Nanobody substitutions against a cytoplasmic protein

The starting design is a nanobody (VHH) that sits against a helical surface of its target, a cytoplasmic protein or possibly one domain of it.

Target sequence: MKIWYQHGSEHSANLVMIGHFENAADAMKAKEIIEALTEQVSEDQSKGTLTLGSPTDRYGDEMLDLLVRLNISIGPQEVEQFAYEFSVKVDGNDLVLTTEELDISAFLKVMYLNGARVEVYSAHDYPDTLHGRGR

Starting design: QVQLVESGGGLVQPGGSLRLSCAASGFTSKYSFVNWVRQPPGKGLEWVSDILWSGTIRTYVDSVEGRFTIIRDNDKKMVYLQMTSLKTEDTAVYYCAKDVSLTSGIKLDHEGQGTQVTVSS

Predicted complex (target, then binder):
Amino acid sequence: MKIWYQHGSEHSANLVMIGHFENAADAMKAKEIIEALTEQVSEDQSKGTLTLGSPTDRYGDEMLDLLVRLNISIGPQEVEQFAYEFSVKVDGNDLVLTTEELDISAFLKVMYLNGARVEVYSAHDYPDTLHGRGR
Amino acid sequence: QVQLVESGGGLVQPGGSLRLSCAASGFTSKYSFVNWVRQPPGKGLEWVSDILWSGTIRTYVDSVEGRFTIIRDNDKKMVYLQMTSLKTEDTAVYYCAKDVSLTSGIKLDHEGQGTQVTVSS
């Protein structure tokens, strides 16, 4: 995977991630996993068991239970990636995720572990999109 | 408030089949799990299976995989556990429960009476 952005940019990376799954059911499962993890992060923030930007080598108990249940291997420091704004949708066999953040490893791991081949674009380089050219 | 009421237990022979039912109501999050948990005679609680309330994710403990199927019917607000190829070690009281912890010990929220499954020749 290769990511470029202009030197001196102070704003977001505007990434488009495309997970190509063997079938639509697998793409939908990956979307459901991402959404479940997102809800757990939101709950953990509201309870004070997750604080964004704080170093940690521990999971909250509920997040650990969820990761075990889903069989998803992401690090304790990666779970906060679900707290930032992103868009996720399924189009046929593809899961399309867009984000303004550079920290995308948790999303990549969920897609990969669920059988996707993943492509990552800067939004201005993403083919067949009208939102890809702005900076 | 979440309410879970289980039924459908009974006496079956080894190799037999049985379907347990869980009447489920009051879910406010589509990302909650409904779980089946069992307690064999004289033993602690064991997690069996779960299903995401508003989705397709299902998981099973290894000892029942391939034999048990968890099924959700949202229109009837029911979750089922379809058990086949039953063994004597499946004998237990079965409970359905929300949001069971797999890593910090099993506790049942709003525990019902459970439903007895007895597998015996």
């Amino acid at each position: 995977m290769k990511i470029w952005y202009q030197h001196g940019s102070e704003h977001s990376a505007n990434l488009v991630m495309i997970g190509h799954f063997e079938n639509a059911a697998d793409a939908m499962k990956a979307k459901e996993i991402i959404e479940a993890l997102t809800e757990q992060v939101s709950e953990d923030q509201s309870k004070g068991t997750l604080t964004l930007g704080s170093p940690t080598d521990r999971y909250g108990d509920e997040m650990l239970d969820l990761l075990v249940r889903l069989n998803i291997s992401i690090g304790p420091q990666e779970v906060e990636q679900f707290a930032y704004e992103f868009s996720v949708k399924v189009d046929g066999n593809d899961l399309v995720l867009t984000t303004e953040e550079l920290d995308i490893s948790a999303f990549l791991k969920v897609m990969y572990l669920n059988g996707a081949r993943v492509e990552v674009y800067s939004a201005h380089d993403y083919p067949d999109t009208l939102h890809g050219r702005g900076r | 408030q979440v309410q879970l009421v289980e039924s459908g237990g009974g006496l079956v022979q080894p190799g037999g089949s049985l379907r347990l039912s869980c009447a489920a109501s009051g879910f406010t999050s589509k990302y909650s799990f409904v779980n089946w948990v069992r307690q064999p005679p004289g033993k602690g609680l064991e997690w069996v299976s779960d299903i995401l309330w508003s989705g397709t994710i299902r998981t099973y403990v290894d000892s029942v995989e391939g034999r048990f199927t968890i099924i959700r019917d949202n229109d009837k607000k029911m979750v089922y556990l379809q058990m086949t190829s039953l063994k004597t070690e499946d004998t237990a009281v079965y409970y359905c429960a929300k949001d069971v912890s797999l890593t910090s010990g099993i506790k049942l929220d709003h525990e019902g009476q459970g439903t007895q499954v007895t597998v015996s020749s």

All structures and outcomes here come from comparing computer predictions, and none is measured. Numbering runs sequentially along each chain and follows no antibody scheme.

Target Arg69 is surrounded by the binder: Phe33 and Leu102 lie against it, Asp50 forms a salt bridge with it, and Asn35 and Val100 make hydrogen bonds to it. Binder residues 101 to 103 gather around target Asp65. Elsewhere, binder Ser29, Tyr31 and Thr56 hydrogen-bond to target Glu39, Glu35 and Glu32, respectively. Each variant is made from, and compared with, the best design so far, called the parent.

1. Is Thr56→Lys a good idea or a bad idea for binding? Result: A bad idea; predicted binding drops sharply. Thr56 makes hydrogen bonds to target Glu32, one involving the backbone, whereas the lysine variant cannot be placed reliably on the target. Lysine might be expected to pair with glutamate, so opposite charge alone seems insufficient here.

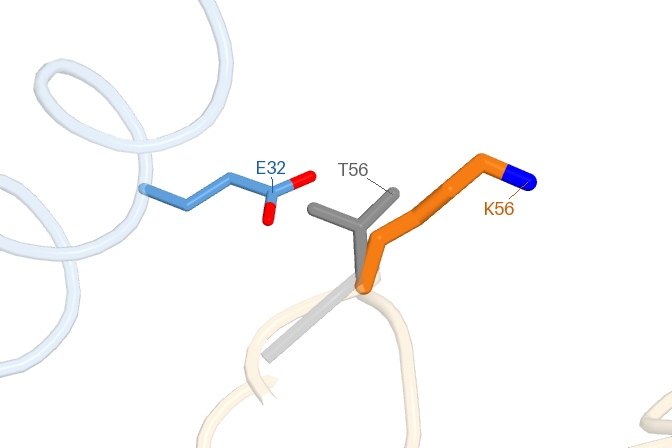
Thr56→Lys beside target Glu32, with the old side chain gray, the new one orange and the target residue blue. Here and below, any dashes link polar atoms that lie close in one sampled model; only those that persist from model to model count as bonds in the text.

2. Which label fits Ser29→Ala/Ser101→Phe: beneficial, detrimental or neutral? Result: Detrimental, by prediction. In the parent, Ser29 hydrogen-bonds to target Glu39 and Ser101 to target Asp65, while the variant's position is uncertain. Losing two hydroxyls that suit acidic partners is a plausible cost, but neither substitution can be blamed individually.

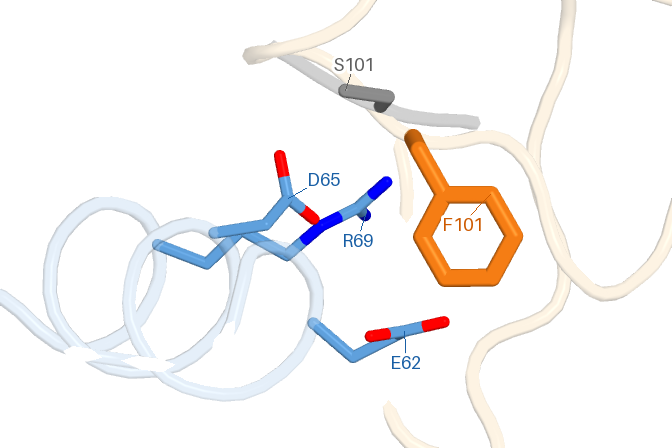
Ser101→Phe with target Glu62, Asp65 and Arg69.

3. Does Phe33→Gln weaken or strengthen the binder's grip? Result: It greatly weakens the predicted grip. The Phe33 ring rests against target Leu66 and Arg69, and with glutamine no dependable arrangement emerges. A flexible polar side chain is probably a poor replacement for a flat surface that suits both leucine and arginine.

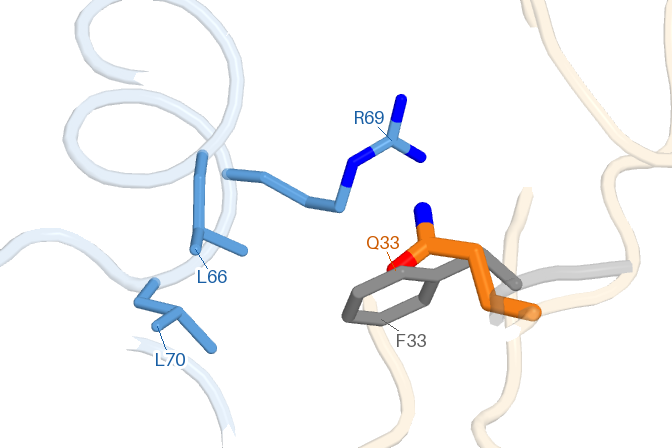
Phe33→Gln laid onto the parent's pose, with target Leu66, Arg69 and Leu70.

4. Is Val100→Leu likely to harm binding? Result: Yes, it is predicted to be harmful. Val100 makes a backbone hydrogen bond with target Arg69, while the variant's contacts are unresolved. Leucine offers the same backbone groups, so valine's compact, branched shape may help position the loop.

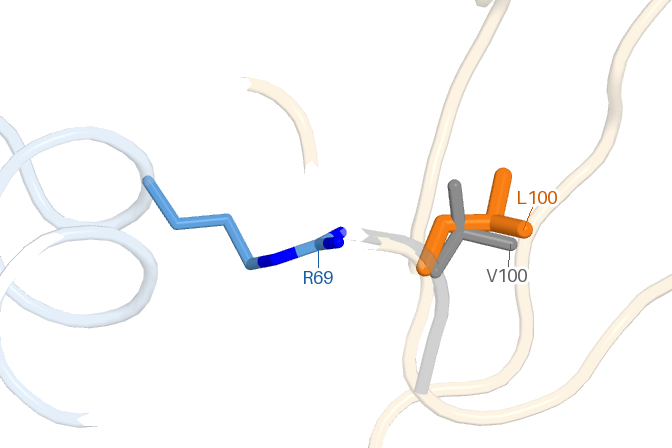
Val100→Leu next to target Arg69.

5. Is complex formation favoured or disfavoured by Val100→Asp? Result: Strongly disfavoured in the prediction. Aspartate could in principle add a salt bridge to the parent's backbone bond with target Arg69, yet no convincing complex forms. Taken with leucine, this suggests that valine's shape and nonpolar character both matter.

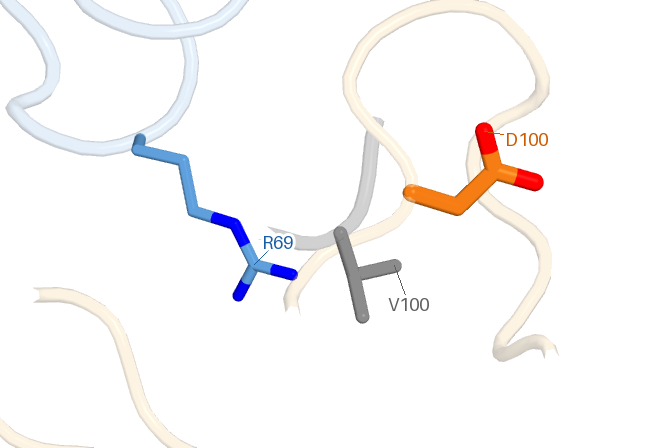
Val100→Asp next to target Arg69.

6. Trp53→Leu/Thr103→Val: good idea or bad idea? Result: A good idea; predicted affinity rises, and this variant becomes the parent. Neither residue at binder position 53 makes steady contact with the target. Thr103 lies against target Leu64, Asp65 and Val68 and hydrogen-bonds to Asp65, while valine keeps only the packing with Leu64 and Asp65. Elsewhere, binder Ile57 trades target Glu32 for Lys29, Thr56 loses its backbone bond with Glu32, and Asp50 loses its packing with Arg69 but keeps the salt bridge. These contacts do not explain the gain, and neither substitution can take sole credit.

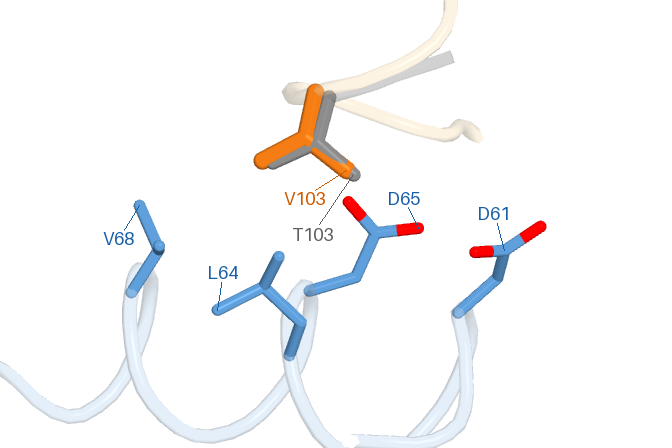
Thr103→Val with target Asp61, Leu64, Asp65 and Val68.

7. Is Ser54→Asn beneficial, detrimental or neutral? Result: Predicted to be highly detrimental. In the new parent, Ser54 hydrogen-bonds to target Glu32, but the variant has no clear placement. Asparagine can also donate hydrogen bonds, so its larger size or different geometry may be the difficulty.

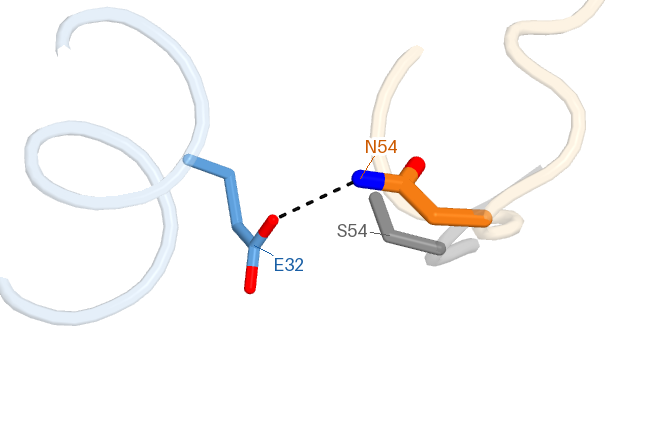
Ser54→Asn beside target Glu32.

8. Does Ile57→Thr loosen or tighten the hold on the target? Result: It loosens the modelled hold. Ile57 nestles against target Lys29, Ile33 and Leu70, and how the variant sits is unclear. Threonine is smaller and more polar, which probably suits this largely nonpolar patch less well.

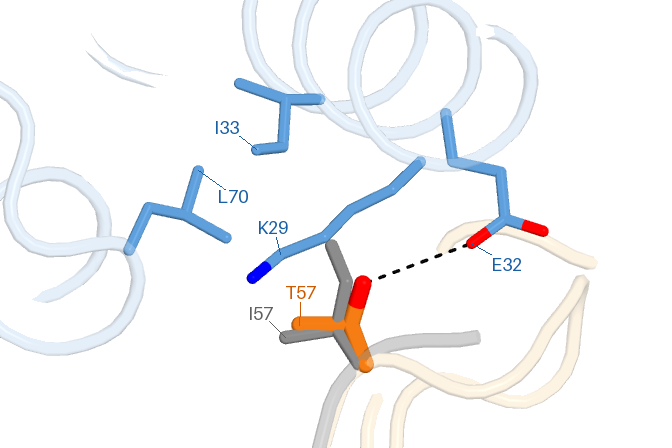
Ile57→Thr with target Lys29, Glu32, Ile33 and Leu70.

9. Is binding likely to suffer from Leu52→Val/Ser54→Gly? Result: Yes, it is expected to suffer. Leu52 only grazes target Glu32 and Ser54 hydrogen-bonds to it, while neither replacement keeps a steady contact. Binder Thr56 and Ile57 gain backbone bonds with Glu32, and Ile57 shifts its packing from target Lys29 to Glu32. These gains apparently fail to compensate. The missing serine hydroxyl may matter, though its effect cannot be separated from the change at position 52.

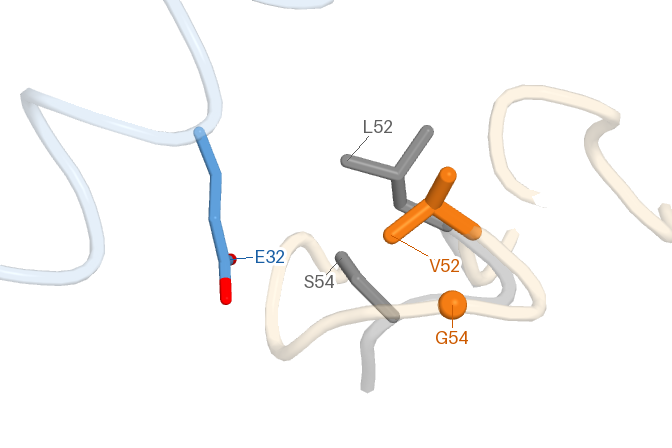
Leu52→Val/Ser54→Gly near target Glu32.

10. Does Ser54→Thr/Val100→Lys favour or disfavour the complex? Result: The computed complex is strongly disfavoured. The parent bonds to target Glu32 through Ser54 and to target Arg69 through Val100, and the variant's model is too uncertain to confirm either link. Lysine may disturb the loop or repel Arg69, and threonine's extra methyl group could also contribute.

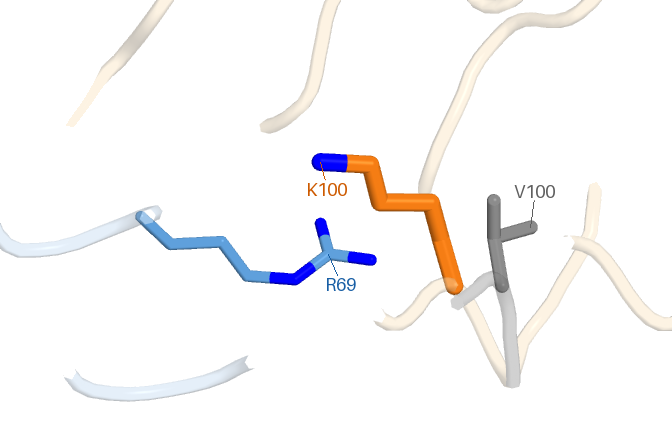
Val100→Lys overlaid on the parent's pose, with target Arg69.

11. Is Ser29→Gly/Leu102→Phe a good or a bad idea? Result: A bad one; predicted binding falls steeply. Ser29 hydrogen-bonds to target Glu39, and Leu102 makes a backbone bond with target Asp65 while leaning on Arg69. The variant yields no trustworthy set of contacts. The lost hydroxyl, glycine's flexibility or the bulkier ring could each play a part.

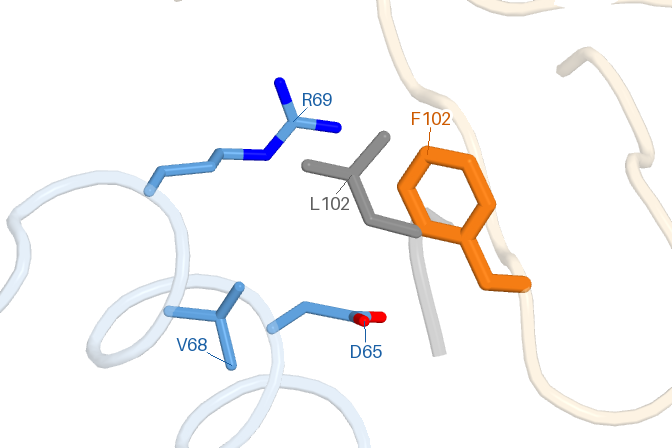
Leu102→Phe laid onto the parent's pose, with target Asp65, Val68 and Arg69.

12. Which describes Thr59→Asp: beneficial, detrimental or neutral? Result: Beneficial in the prediction, so it is carried forward into the parent. Thr59 just brushes target Arg69, and aspartate has no persistent target contact, although binder Val103 now packs against target Val68. Longer-range attraction between aspartate and Arg69 might help, but no direct bond accounts for the improvement.

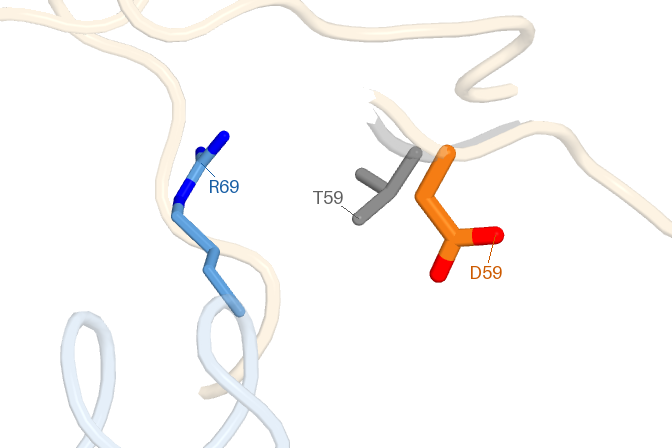
Thr59→Asp with target Arg69.

13. Does Thr56→His weaken or strengthen the grip? Result: Neither; the predicted grip is essentially unchanged, and the parent keeps threonine. In this parent Thr56 has only marginal contact with target Glu32. Histidine lies against target Met28 and Glu32 and makes hydrogen bonds to Glu32, including a backbone one. More contacts need not mean a better design. Since histidine is tolerated, size alone probably does not explain the lysine outcome, though that variant had a different parent.

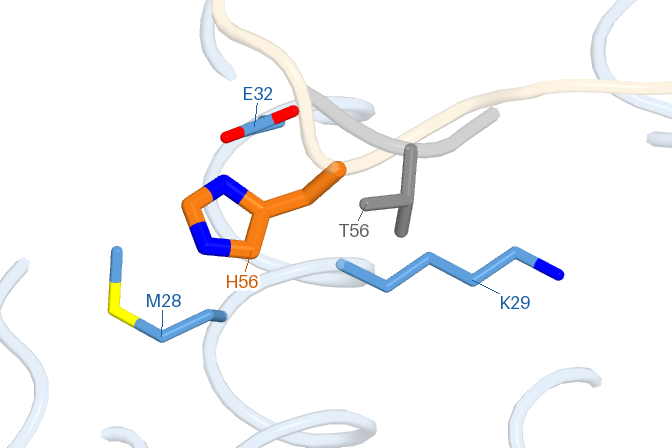
Thr56→His with target Met28, Lys29 and Glu32.

14. Is Tyr31→Lys likely to harm binding? Result: No, it is predicted to help, and this variant becomes the parent. Tyr31 covers target Glu35, Ala36 and Glu39 and hydrogen-bonds to Glu35. Lysine lies further along the helix, against Ala36, Glu39, Gln40 and Glu43, with a hydrogen bond to Gln40 and a salt bridge to Glu43. Binder Lys30 now takes over Glu35 with packing and a salt bridge, and adds a backbone bond with Glu39. Neighbouring positive charges appear well matched to this acidic stripe.

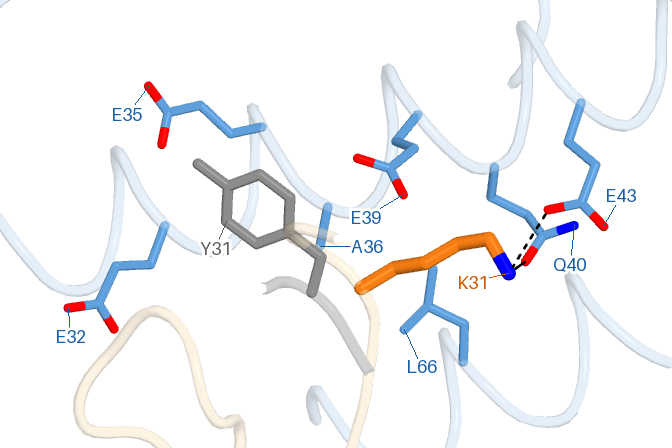
Tyr31→Lys with target residues including Glu35, Ala36, Glu39, Gln40 and Glu43.

15. Is complex formation favoured or disfavoured by Leu102→Tyr? Result: Disfavoured, as modelled, so leucine stays. Tyrosine preserves the backbone bond with target Asp65 and the packing against Arg69, and also reaches target Val68. The contacts leave the decline unexplained, although an aromatic ring may fit this loop less comfortably.

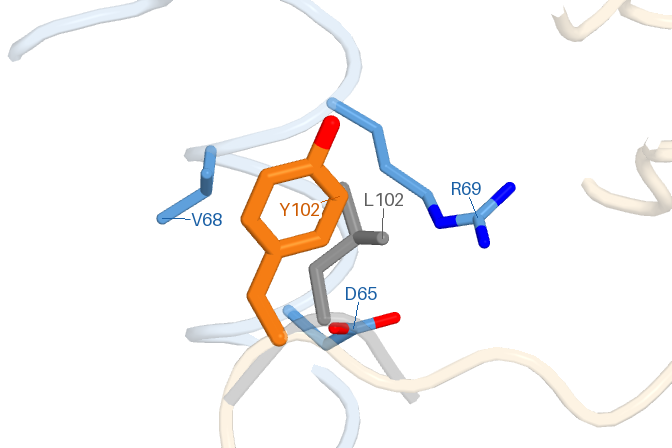
Leu102→Tyr with target Asp65, Val68 and Arg69.

The best design overall is variant 14, which carries Tyr31→Lys/Trp53→Leu/Thr59→Asp/Thr103→Val. It ranks far above the start, and its interface is predicted with moderate confidence.

Final design: QVQLVESGGGLVQPGGSLRLSCAASGFTSKKSFVNWVRQPPGKGLEWVSDILLSGTIRDYVDSVEGRFTIIRDNDKKMVYLQMTSLKTEDTAVYYCAKDVSLVSGIKLDHEGQGTQVTVSS

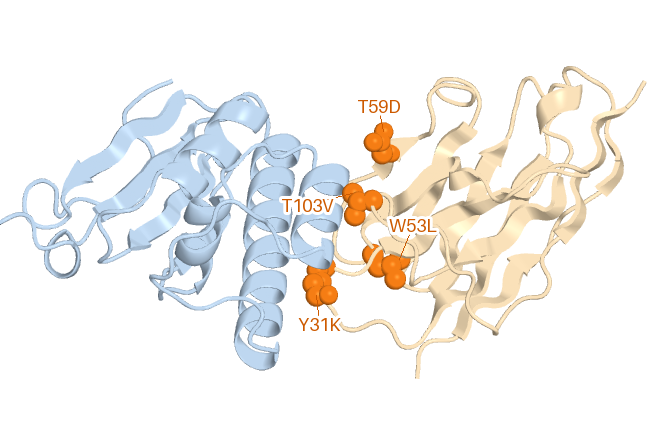
The whole final complex, with the target pale blue, the binder pale orange and the side chains that differ from the start as orange spheres.

What does this target want from a binder? Along its acidic stripe of Glu35, Glu39 and Glu43, the predictions favour lysines at binder positions 30 and 31, beside a hydrogen-bonding Ser29. Around target Arg69 they favour aromatic Phe33, compact Val100 and aliphatic Leu102, with Asn35 and Asp50 supplying polar contacts. Nonpolar Ile57 suits the patch at target Ile33. Near target Glu32, a small serine is preferred at binder position 54, and either threonine or histidine serves at 56. Asp59 is favoured without a steady contact, while Val103, against target Leu64 and Asp65, is supported only in combination with Leu53.

The predictions argue against making binder positions 33 or 57 polar, replacing Val100, enlarging Ser54 or putting a ring at 102. They also caution against adding a charge merely because its opposite is nearby, as with lysine at 56 or aspartate at 100.